# Mutating a nanobody against Halobacteria thioredoxin

The target was thioredoxin from Halobacteria: MATDTASGAGTASTNEPLHVDGQSQLDEVVAENDVVLTDFYADWCGPCQMLEPTVETLAAETDATVAKVDVDANQQLASAYGVQGVPTLILFADGEQVEEVVGLQGEDQLRTLIETYTE

The starting nanobody, numbered sequentially along its chain, was: EVQLVESGGGVVQPGGSLRLSCAASGFTPSDVIDYWYRQAAGIERELIAYITFTGRTYYVDSVKGRFTISRDNSENTMYLQMNSLRAEDTGLYYCARLYVRPVNPNTFLLIPLHWGQGTLVTVSS

Co-folded model of the target and the binder:
């Protein structure tokens, strides 16, 4: 007499950027969240390091889920999205890519972009 | 044109060691990232380690402490020292090289990745 009494898993917090490894994990994040900002970066990249506090703030203060993808560890994933430079930010809304921004960007501009696709 | 040739693969018992080499030919720019990937049958090719142009290294968790990547610029060759080998390490090992170039203060371009042909490592008792 076992019943299906398992409650669903809790929703993961989106207050901090998620570190994503591989296509399957990115697909899951994009499918499970309404708006996802994905930061393709490399550790040796100065502009990527300068962007880091901005994406942390956006993860904490907006409704977007922020994902970070290390291009050195995820070459095939970066190639699949046509990433030819770092940093590159890709915005997903409702599971679809809606924006791509190449290079270091300001917080206000990224916030405005996110707010286009959130309430 | 840059060409990459792996060598050093073979059959080894669990707990054994192998040293893989990746010889590059052609011009070597100063701004490269060198990689080792592996591919087991029926699985996507996975990154296992890299070494940057500044000498910083990265290893996936499953090989940390067992594998060491290194590079000899005078020989235009990189290496993977693999110790404490396990059955799960069996696969075709590929080296790869990525050229990077700063375009402006805000952006680095990633020039296409070059691949070697692979060298087979089999870990079996």
């Amino acid at each position: 007499m076992a019943t299906d009494t398992a409650s669903g898993a809790g929703t993961a917090s989106t207050n901090e950027p998620l570190h994503v490894d591989g296509q399957s994990q990115l697909d899951e994040v994009v499918a499970e969240n309404d708006v996802v900002l994905t930061d393709f970066y490399a550790d040796w990249c100065g502009p990527c390091q300068m962007l880091e506090p901005t994406v942390e703030t956006l993860a904490a203060e907006t409704d977007a889920t922020v994902a970070k993808v290390d291009v050195d560890a995820n070459q095939q994933l970066a190639s699949a999205y046509g990433v030819q430079g770092v940093p590159t930010l890709i915005l997903f809304a409702d599971g679809e890519q809606v924006e791509e921004v190449v290079g270091l960007q300001g917080e206000d501009q990224l916030r405005t972009l996110i707010e286009t696709y959130t309430e | 044109e840059v060409q990459l040739v792996e060598s050093g693969g073979g059959v080894v018992q669990p707990g054994g060691s192998l040293r893989l080499s990746c010889a590059a030919s052609g011009f070597t720019p100063s701004d490269v990232i060198d990689y080792w990937y592996r591919q087991a049958a029926g699985i996507e090719r996975e990154l296992i380690a890299y070494i940057t142009f500044t000498g910083r290294t990265y290893y996936v968790d499953s090989v940390k402490g067992r594998f060491t990547i290194s590079r000899d610029n005078s020989e235009n060759t990189m290496y993977l020292q693999m110790n404490s080998l396990r059955a799960e390490d069996t696969g075709l090992y590929y080296c790869a090289r990525l050229y990077v170039r700063p375009v402006n203060p805000n952006t680095f371009l990633l020039i296409p990745l070059h691949w070697g042909q692979g060298t087979l490592v089999t870990v079996s008792s």

All structures and binding effects here are model predictions, and experiments might show something different.

1. The nanobody mutation I33V left predicted affinity about the same. In CDR1, both isoleucine and valine rested against target W44, suggesting that this contact did not need the extra methyl group. The starting design was retained.

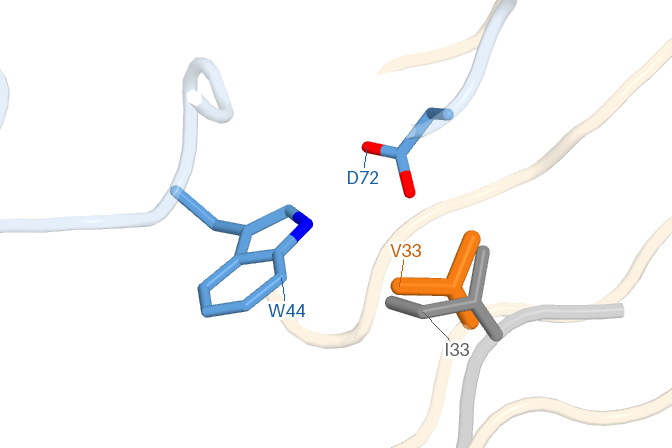
I33V beside target W44 and D72, with the old side chain gray, the new one orange and target residues blue. Throughout, dashed lines are the polar contacts of just the one model drawn; only those that persist from model to model count as bonds in the text.

2. Y58W, in CDR2, was expected to reduce affinity greatly. The tyrosine had no steady contact with the target, yet the mutant could not be placed with confidence. Lost contacts did not explain this result.

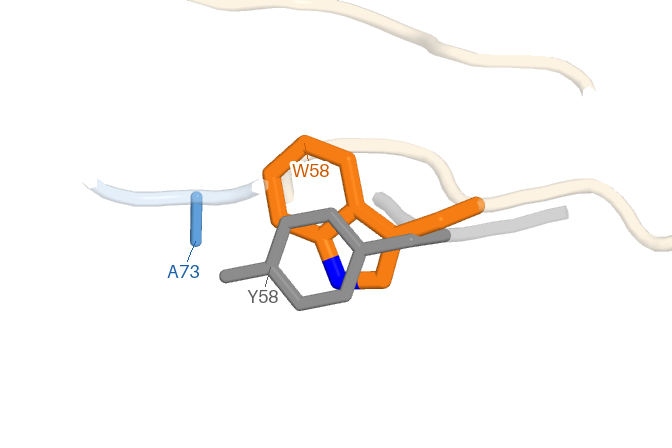
Y58W with target A73.

3. N106Y and L109R together increased predicted affinity, and both CDR3 mutations were carried forward. Like the asparagine, Y106 lay against target L104 and shared a backbone hydrogen bond with it. Position 109 only grazed target Q84 and G85, before and after. The larger ring may have covered the target leucine better, but neither mutation could be credited alone.

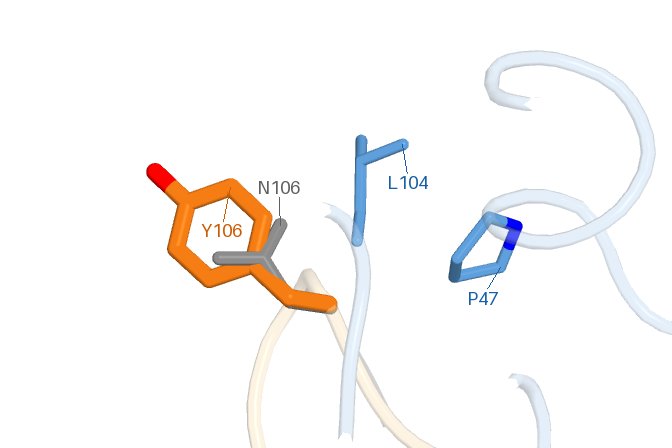
N106Y with target P47 and L104.

4. F108S ranked far lower than the best design so far. In CDR3, the phenylalanine had nestled against target W44, C45 and P47 while its backbone hydrogen-bonded to that of target V86. The mutant had no reliable binding arrangement, probably because a small, polar serine could not cover this hydrophobic patch.

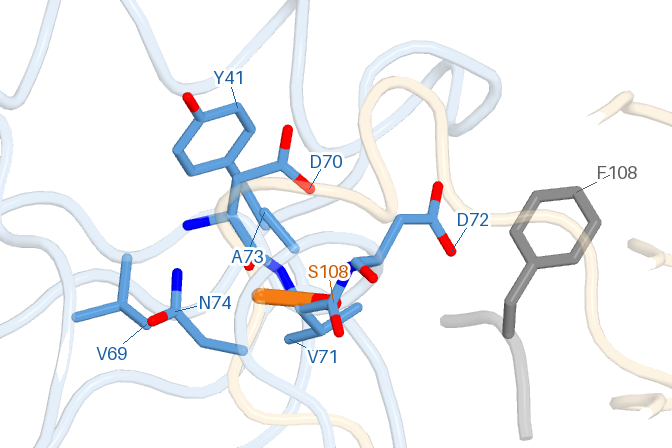
F108S laid onto the earlier design's pose, with target Y41, V69, D70, V71, D72, A73 and N74.

5. Predicted affinity fell sharply with Y35Q. The CDR1 tyrosine had both pressed against and hydrogen-bonded to target D72 and Q75, whereas the mutant's placement was uncertain. Glutamine can also form hydrogen bonds, so the ring's shape and reach may have mattered.

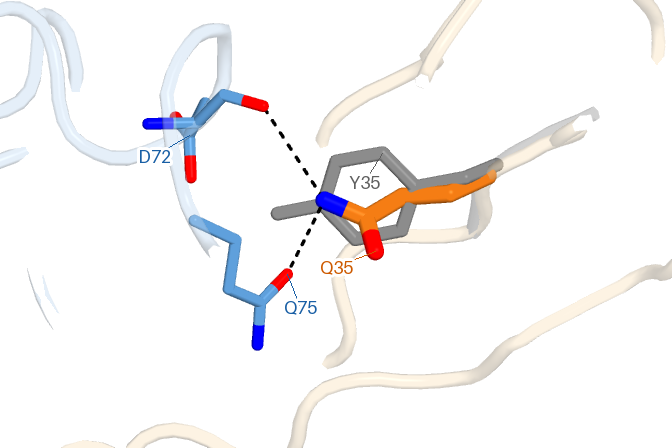
Y35Q with target D72 and Q75.

6. Y35R was computed to be highly unfavorable. Arginine formed a salt bridge with target D72, but the tyrosine's contacts with target Q75 disappeared, as did the contact between nanobody L113 and that glutamine. A charge pair apparently could not replace the tyrosine's fit against both target residues.

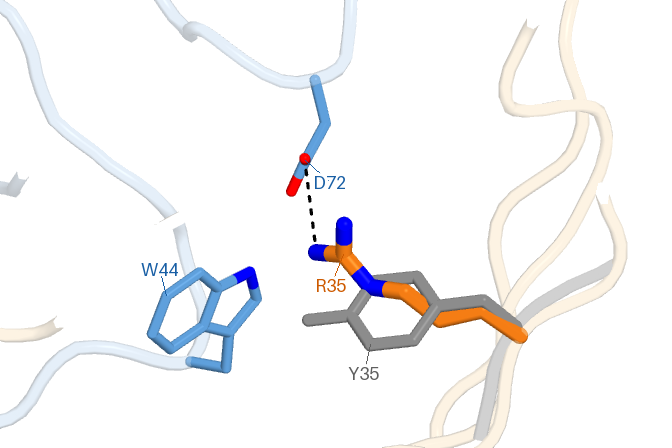
Y35R with target W44 and D72, the old binder laid onto the new pose.

7. Combining I33R with Y106L was expected to hurt greatly. The original side chains had touched target W44 and L104, respectively, and the mutant gave no trustworthy complex. Placing a charge beside the tryptophan, removing the ring beside the leucine, or both could have been responsible.

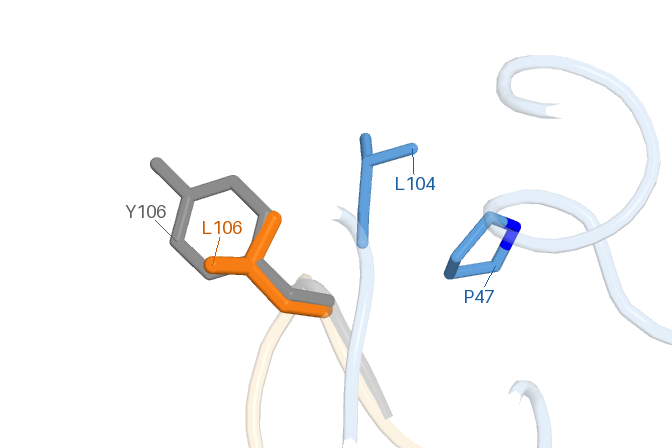
Y106L with target P47 and L104.

8. The mutant carrying Y35W and T107I ranked far lower. Nanobody Y35 had hydrogen-bonded to target D72 and Q75, and T107 in CDR3 had leaned on target G103. The new contacts could not be established. Tryptophan is bulkier and lacks tyrosine's hydroxyl, a plausible cost, although T107I may also have contributed.

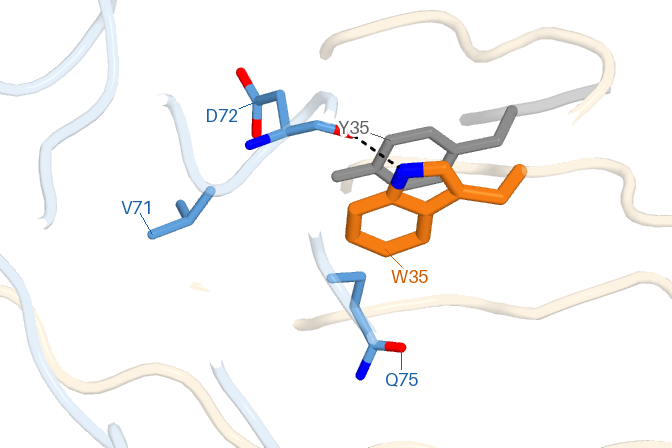
Y35W with target V71, D72 and Q75.

9. Y50P greatly decreased predicted affinity. This CDR2 tyrosine had rested against target D72, and no dependable pose emerged with proline. Besides removing the aromatic ring, proline restricts the backbone and lacks an amide hydrogen, so it may have distorted the local structure.

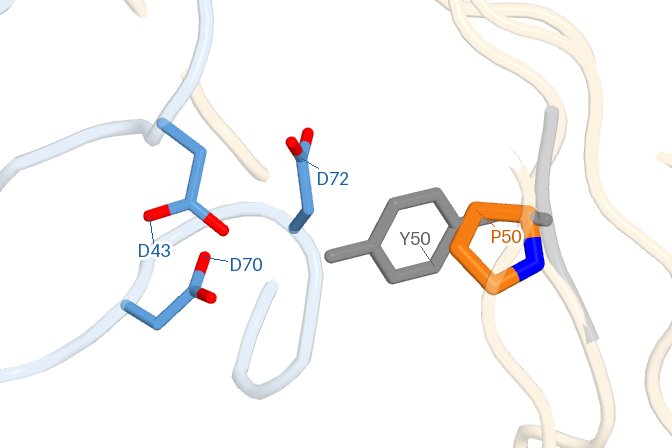
Y50P laid onto the earlier design's pose, with target D43, D70 and D72.

10. Y50N was expected to reduce affinity. Asparagine replaced the ring's packing against target D72 with a hydrogen bond to that residue's backbone. Nanobody Y37 gained a hydrogen bond to target Q75, and nanobody R56 gained packing and a salt bridge with target D43. However, nanobody Y35 lost its hold on target D72. The new polar contacts seemingly did not repay these losses.

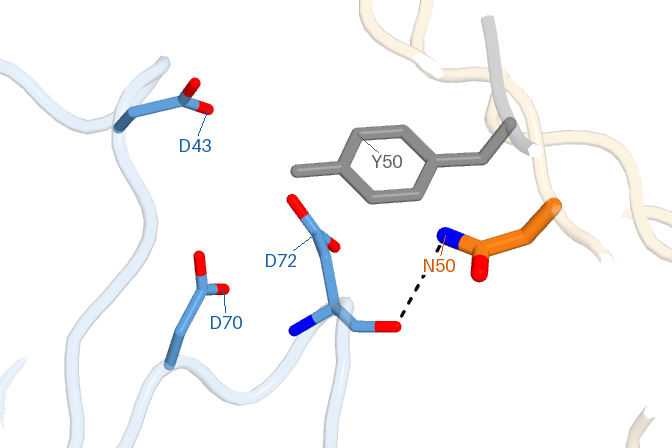
Y50N with target D43, D70 and D72.

11. V100W with L113N, both in CDR3, was computed to be strongly unfavorable. The valine had contacted target W44 and the leucine target Q75, but the mutant could not be positioned reliably. Crowding by the new tryptophan and lost packing from the leucine were both possible causes.

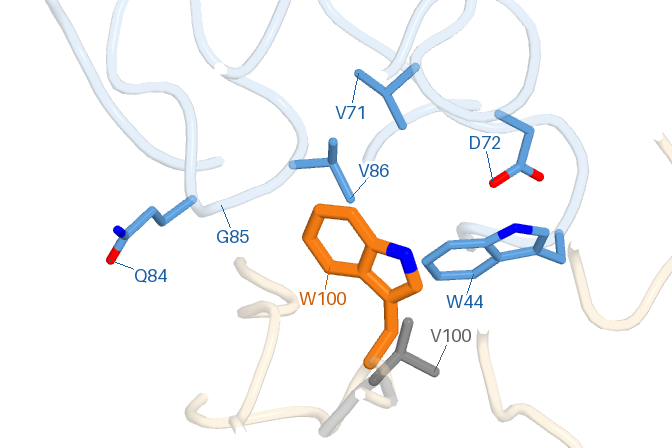
V100W with target W44, V71, D72, Q84, G85 and V86.

12. Pairing Y35R with P105Y lowered predicted affinity steeply. The CDR3 proline had only brushed target P47, while the tyrosine at 35 had engaged target D72 and Q75. No clear binding mode emerged. Y35R alone had already been very costly, and P105Y did not rescue it.

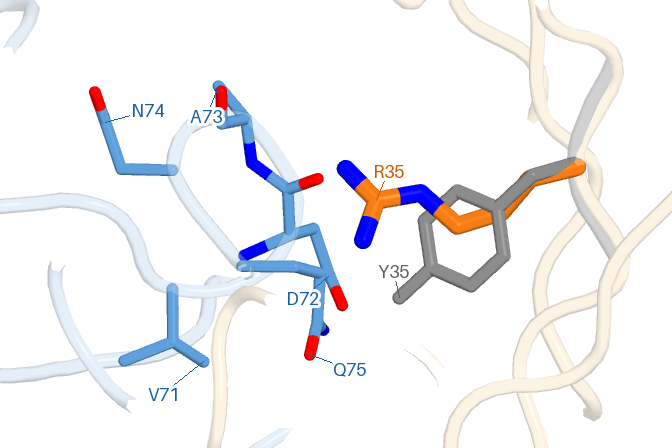
Y35R laid onto the earlier design's pose, with target V71, D72, A73, N74 and Q75.

13. Y106R ranked lower than the best design so far. Arginine kept the packing and backbone pairing with target L104, and even added a hydrogen bond to that residue's backbone. A flat aromatic face may have suited the nonpolar leucine better than a flexible, charged chain did.

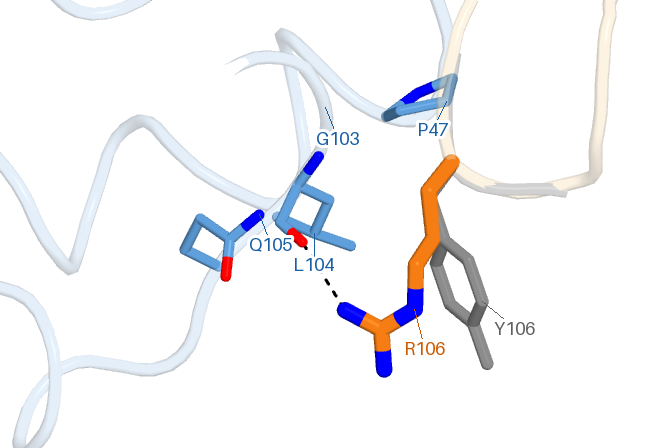
Y106R with target P47, G103, L104 and Q105.

14. F108R was expected to cause a large loss of affinity. It removed the ring that had covered target W44, C45 and P47, and left the nanobody's position in doubt. Since arginine is large and still fared badly, as serine had, the patch probably required hydrophobic character and not merely bulk.

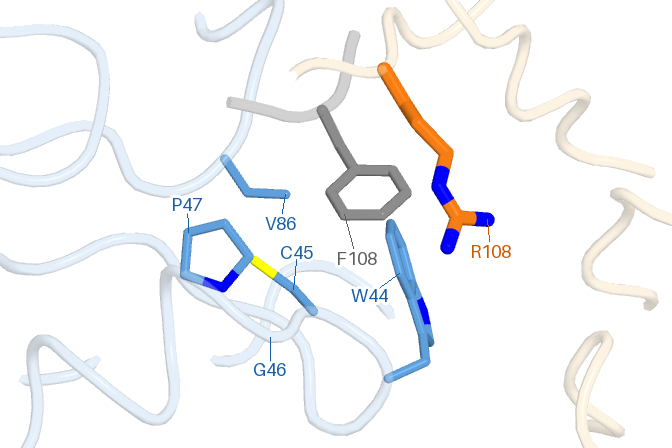
F108R laid onto the earlier design's pose, with target W44, C45, G46, P47 and V86.

15. F108S combined with L113Y ranked far lower. The phenylalanine had sat against target W44, C45 and P47, and the leucine against target Q75. The model could not settle on a complex for the mutant. F108S alone had behaved similarly, so the effect of L113Y remained unknown.

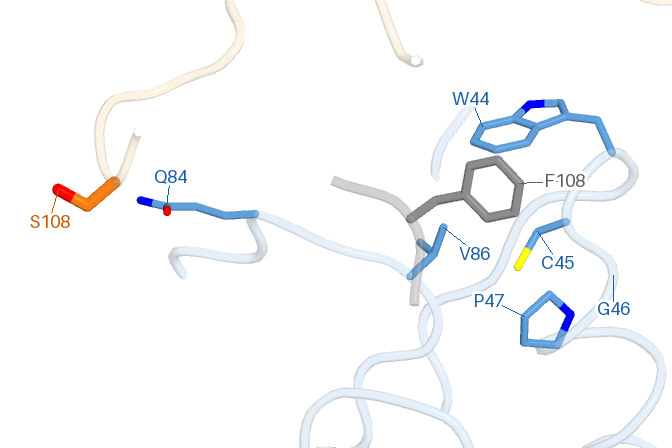
F108S laid onto the earlier design's pose, with target W44, C45, G46, P47, Q84 and V86.

16. P102Q was expected to enhance affinity and joined the best design so far. The CDR3 proline had made no consistent target contact, and glutamine only just reached target P47. So light a touch hardly explained the gain, though releasing proline's backbone constraint may have helped the loop settle.

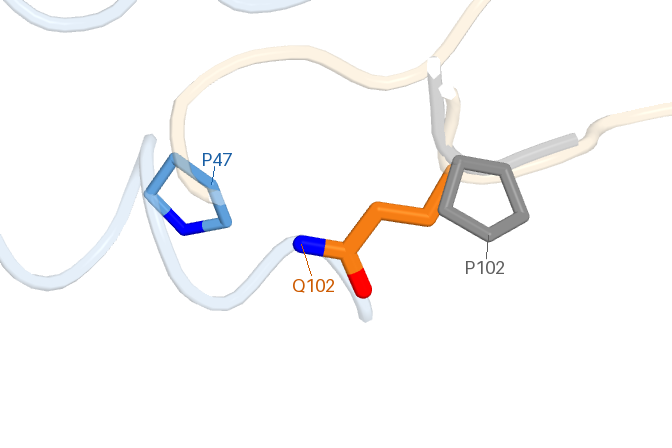
P102Q with target P47.

17. With Y106I, predicted affinity decreased. Isoleucine preserved both the backbone hydrogen bond and the side-chain contact with target L104, so the contacts gave no clear reason. Taken with Y106R, the result suggested that tyrosine's broad ring offered something that hydrophobicity or length alone did not.

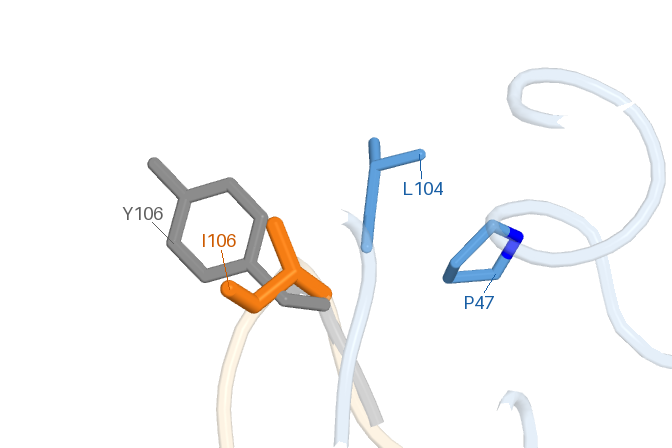
Y106I with target P47 and L104.

18. L98R was computed to be favorable and was kept. The CDR3 leucine had touched target Q75, whereas arginine lay against target W44 and formed a salt bridge with target D72. Nanobody L110 also gave up its contact with target W44 and gained contacts with target V71 and V83. Arginine plausibly suited this site because it can lie along an aromatic ring while pairing with an acid. Unlike Y35R, this mutation supplied the charge without sacrificing the tyrosine.

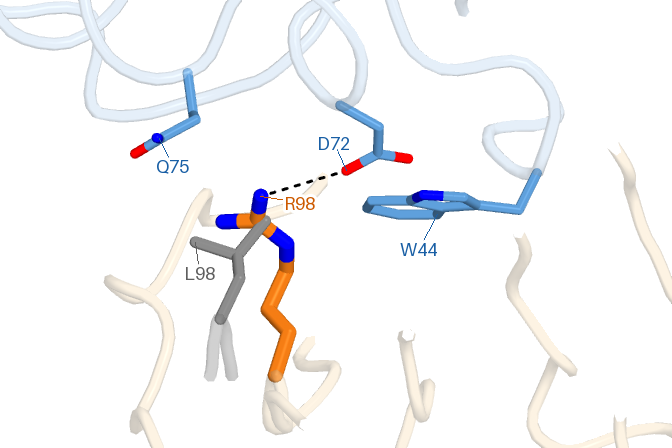
L98R with target W44, D72 and Q75.

The best design overall carried L98R, P102Q, N106Y and L109R. It ranked far higher than the starting nanobody, and its interface was predicted with confidence.

Its sequence was: EVQLVESGGGVVQPGGSLRLSCAASGFTPSDVIDYWYRQAAGIERELIAYITFTGRTYYVDSVKGRFTISRDNSENTMYLQMNSLRAEDTGLYYCARRYVRQVNPYTFRLIPLHWGQGTLVTVSS

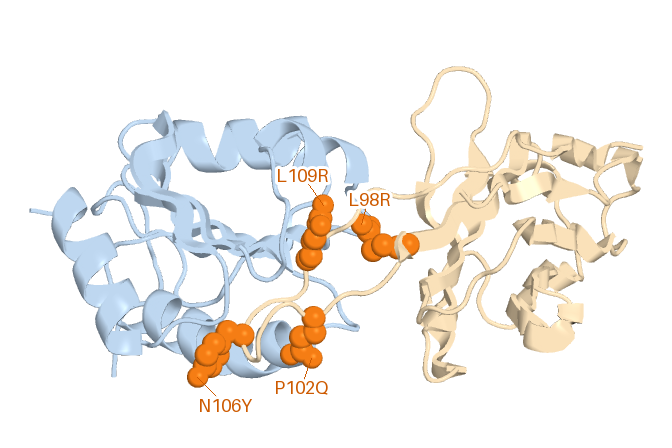
The final complex, with the target pale blue, the nanobody pale orange and side chains that differ from the start as orange spheres.

The predictions favored a binder that covered target W44, C45 and P47 with a hydrophobic ring, supplied by F108. Binder Y106, F108 and L110 made backbone hydrogen bonds with target L104, V86 and Q84, respectively, and tyrosine was preferred over arginine or isoleucine at 106. Around target W44 and D72, the favored binder residues were tyrosines at 35 and 50, arginine at 98, and either isoleucine or valine at 33. At the edge of the interface, glutamine was preferred to proline at binder position 102.

The changes to avoid in the binder were serine or arginine at 108, replacement of either tyrosine at 35 or 50, and tryptophan at 58. A new hydrogen bond or salt bridge was not expected to help in any mutant where it cost an aromatic contact.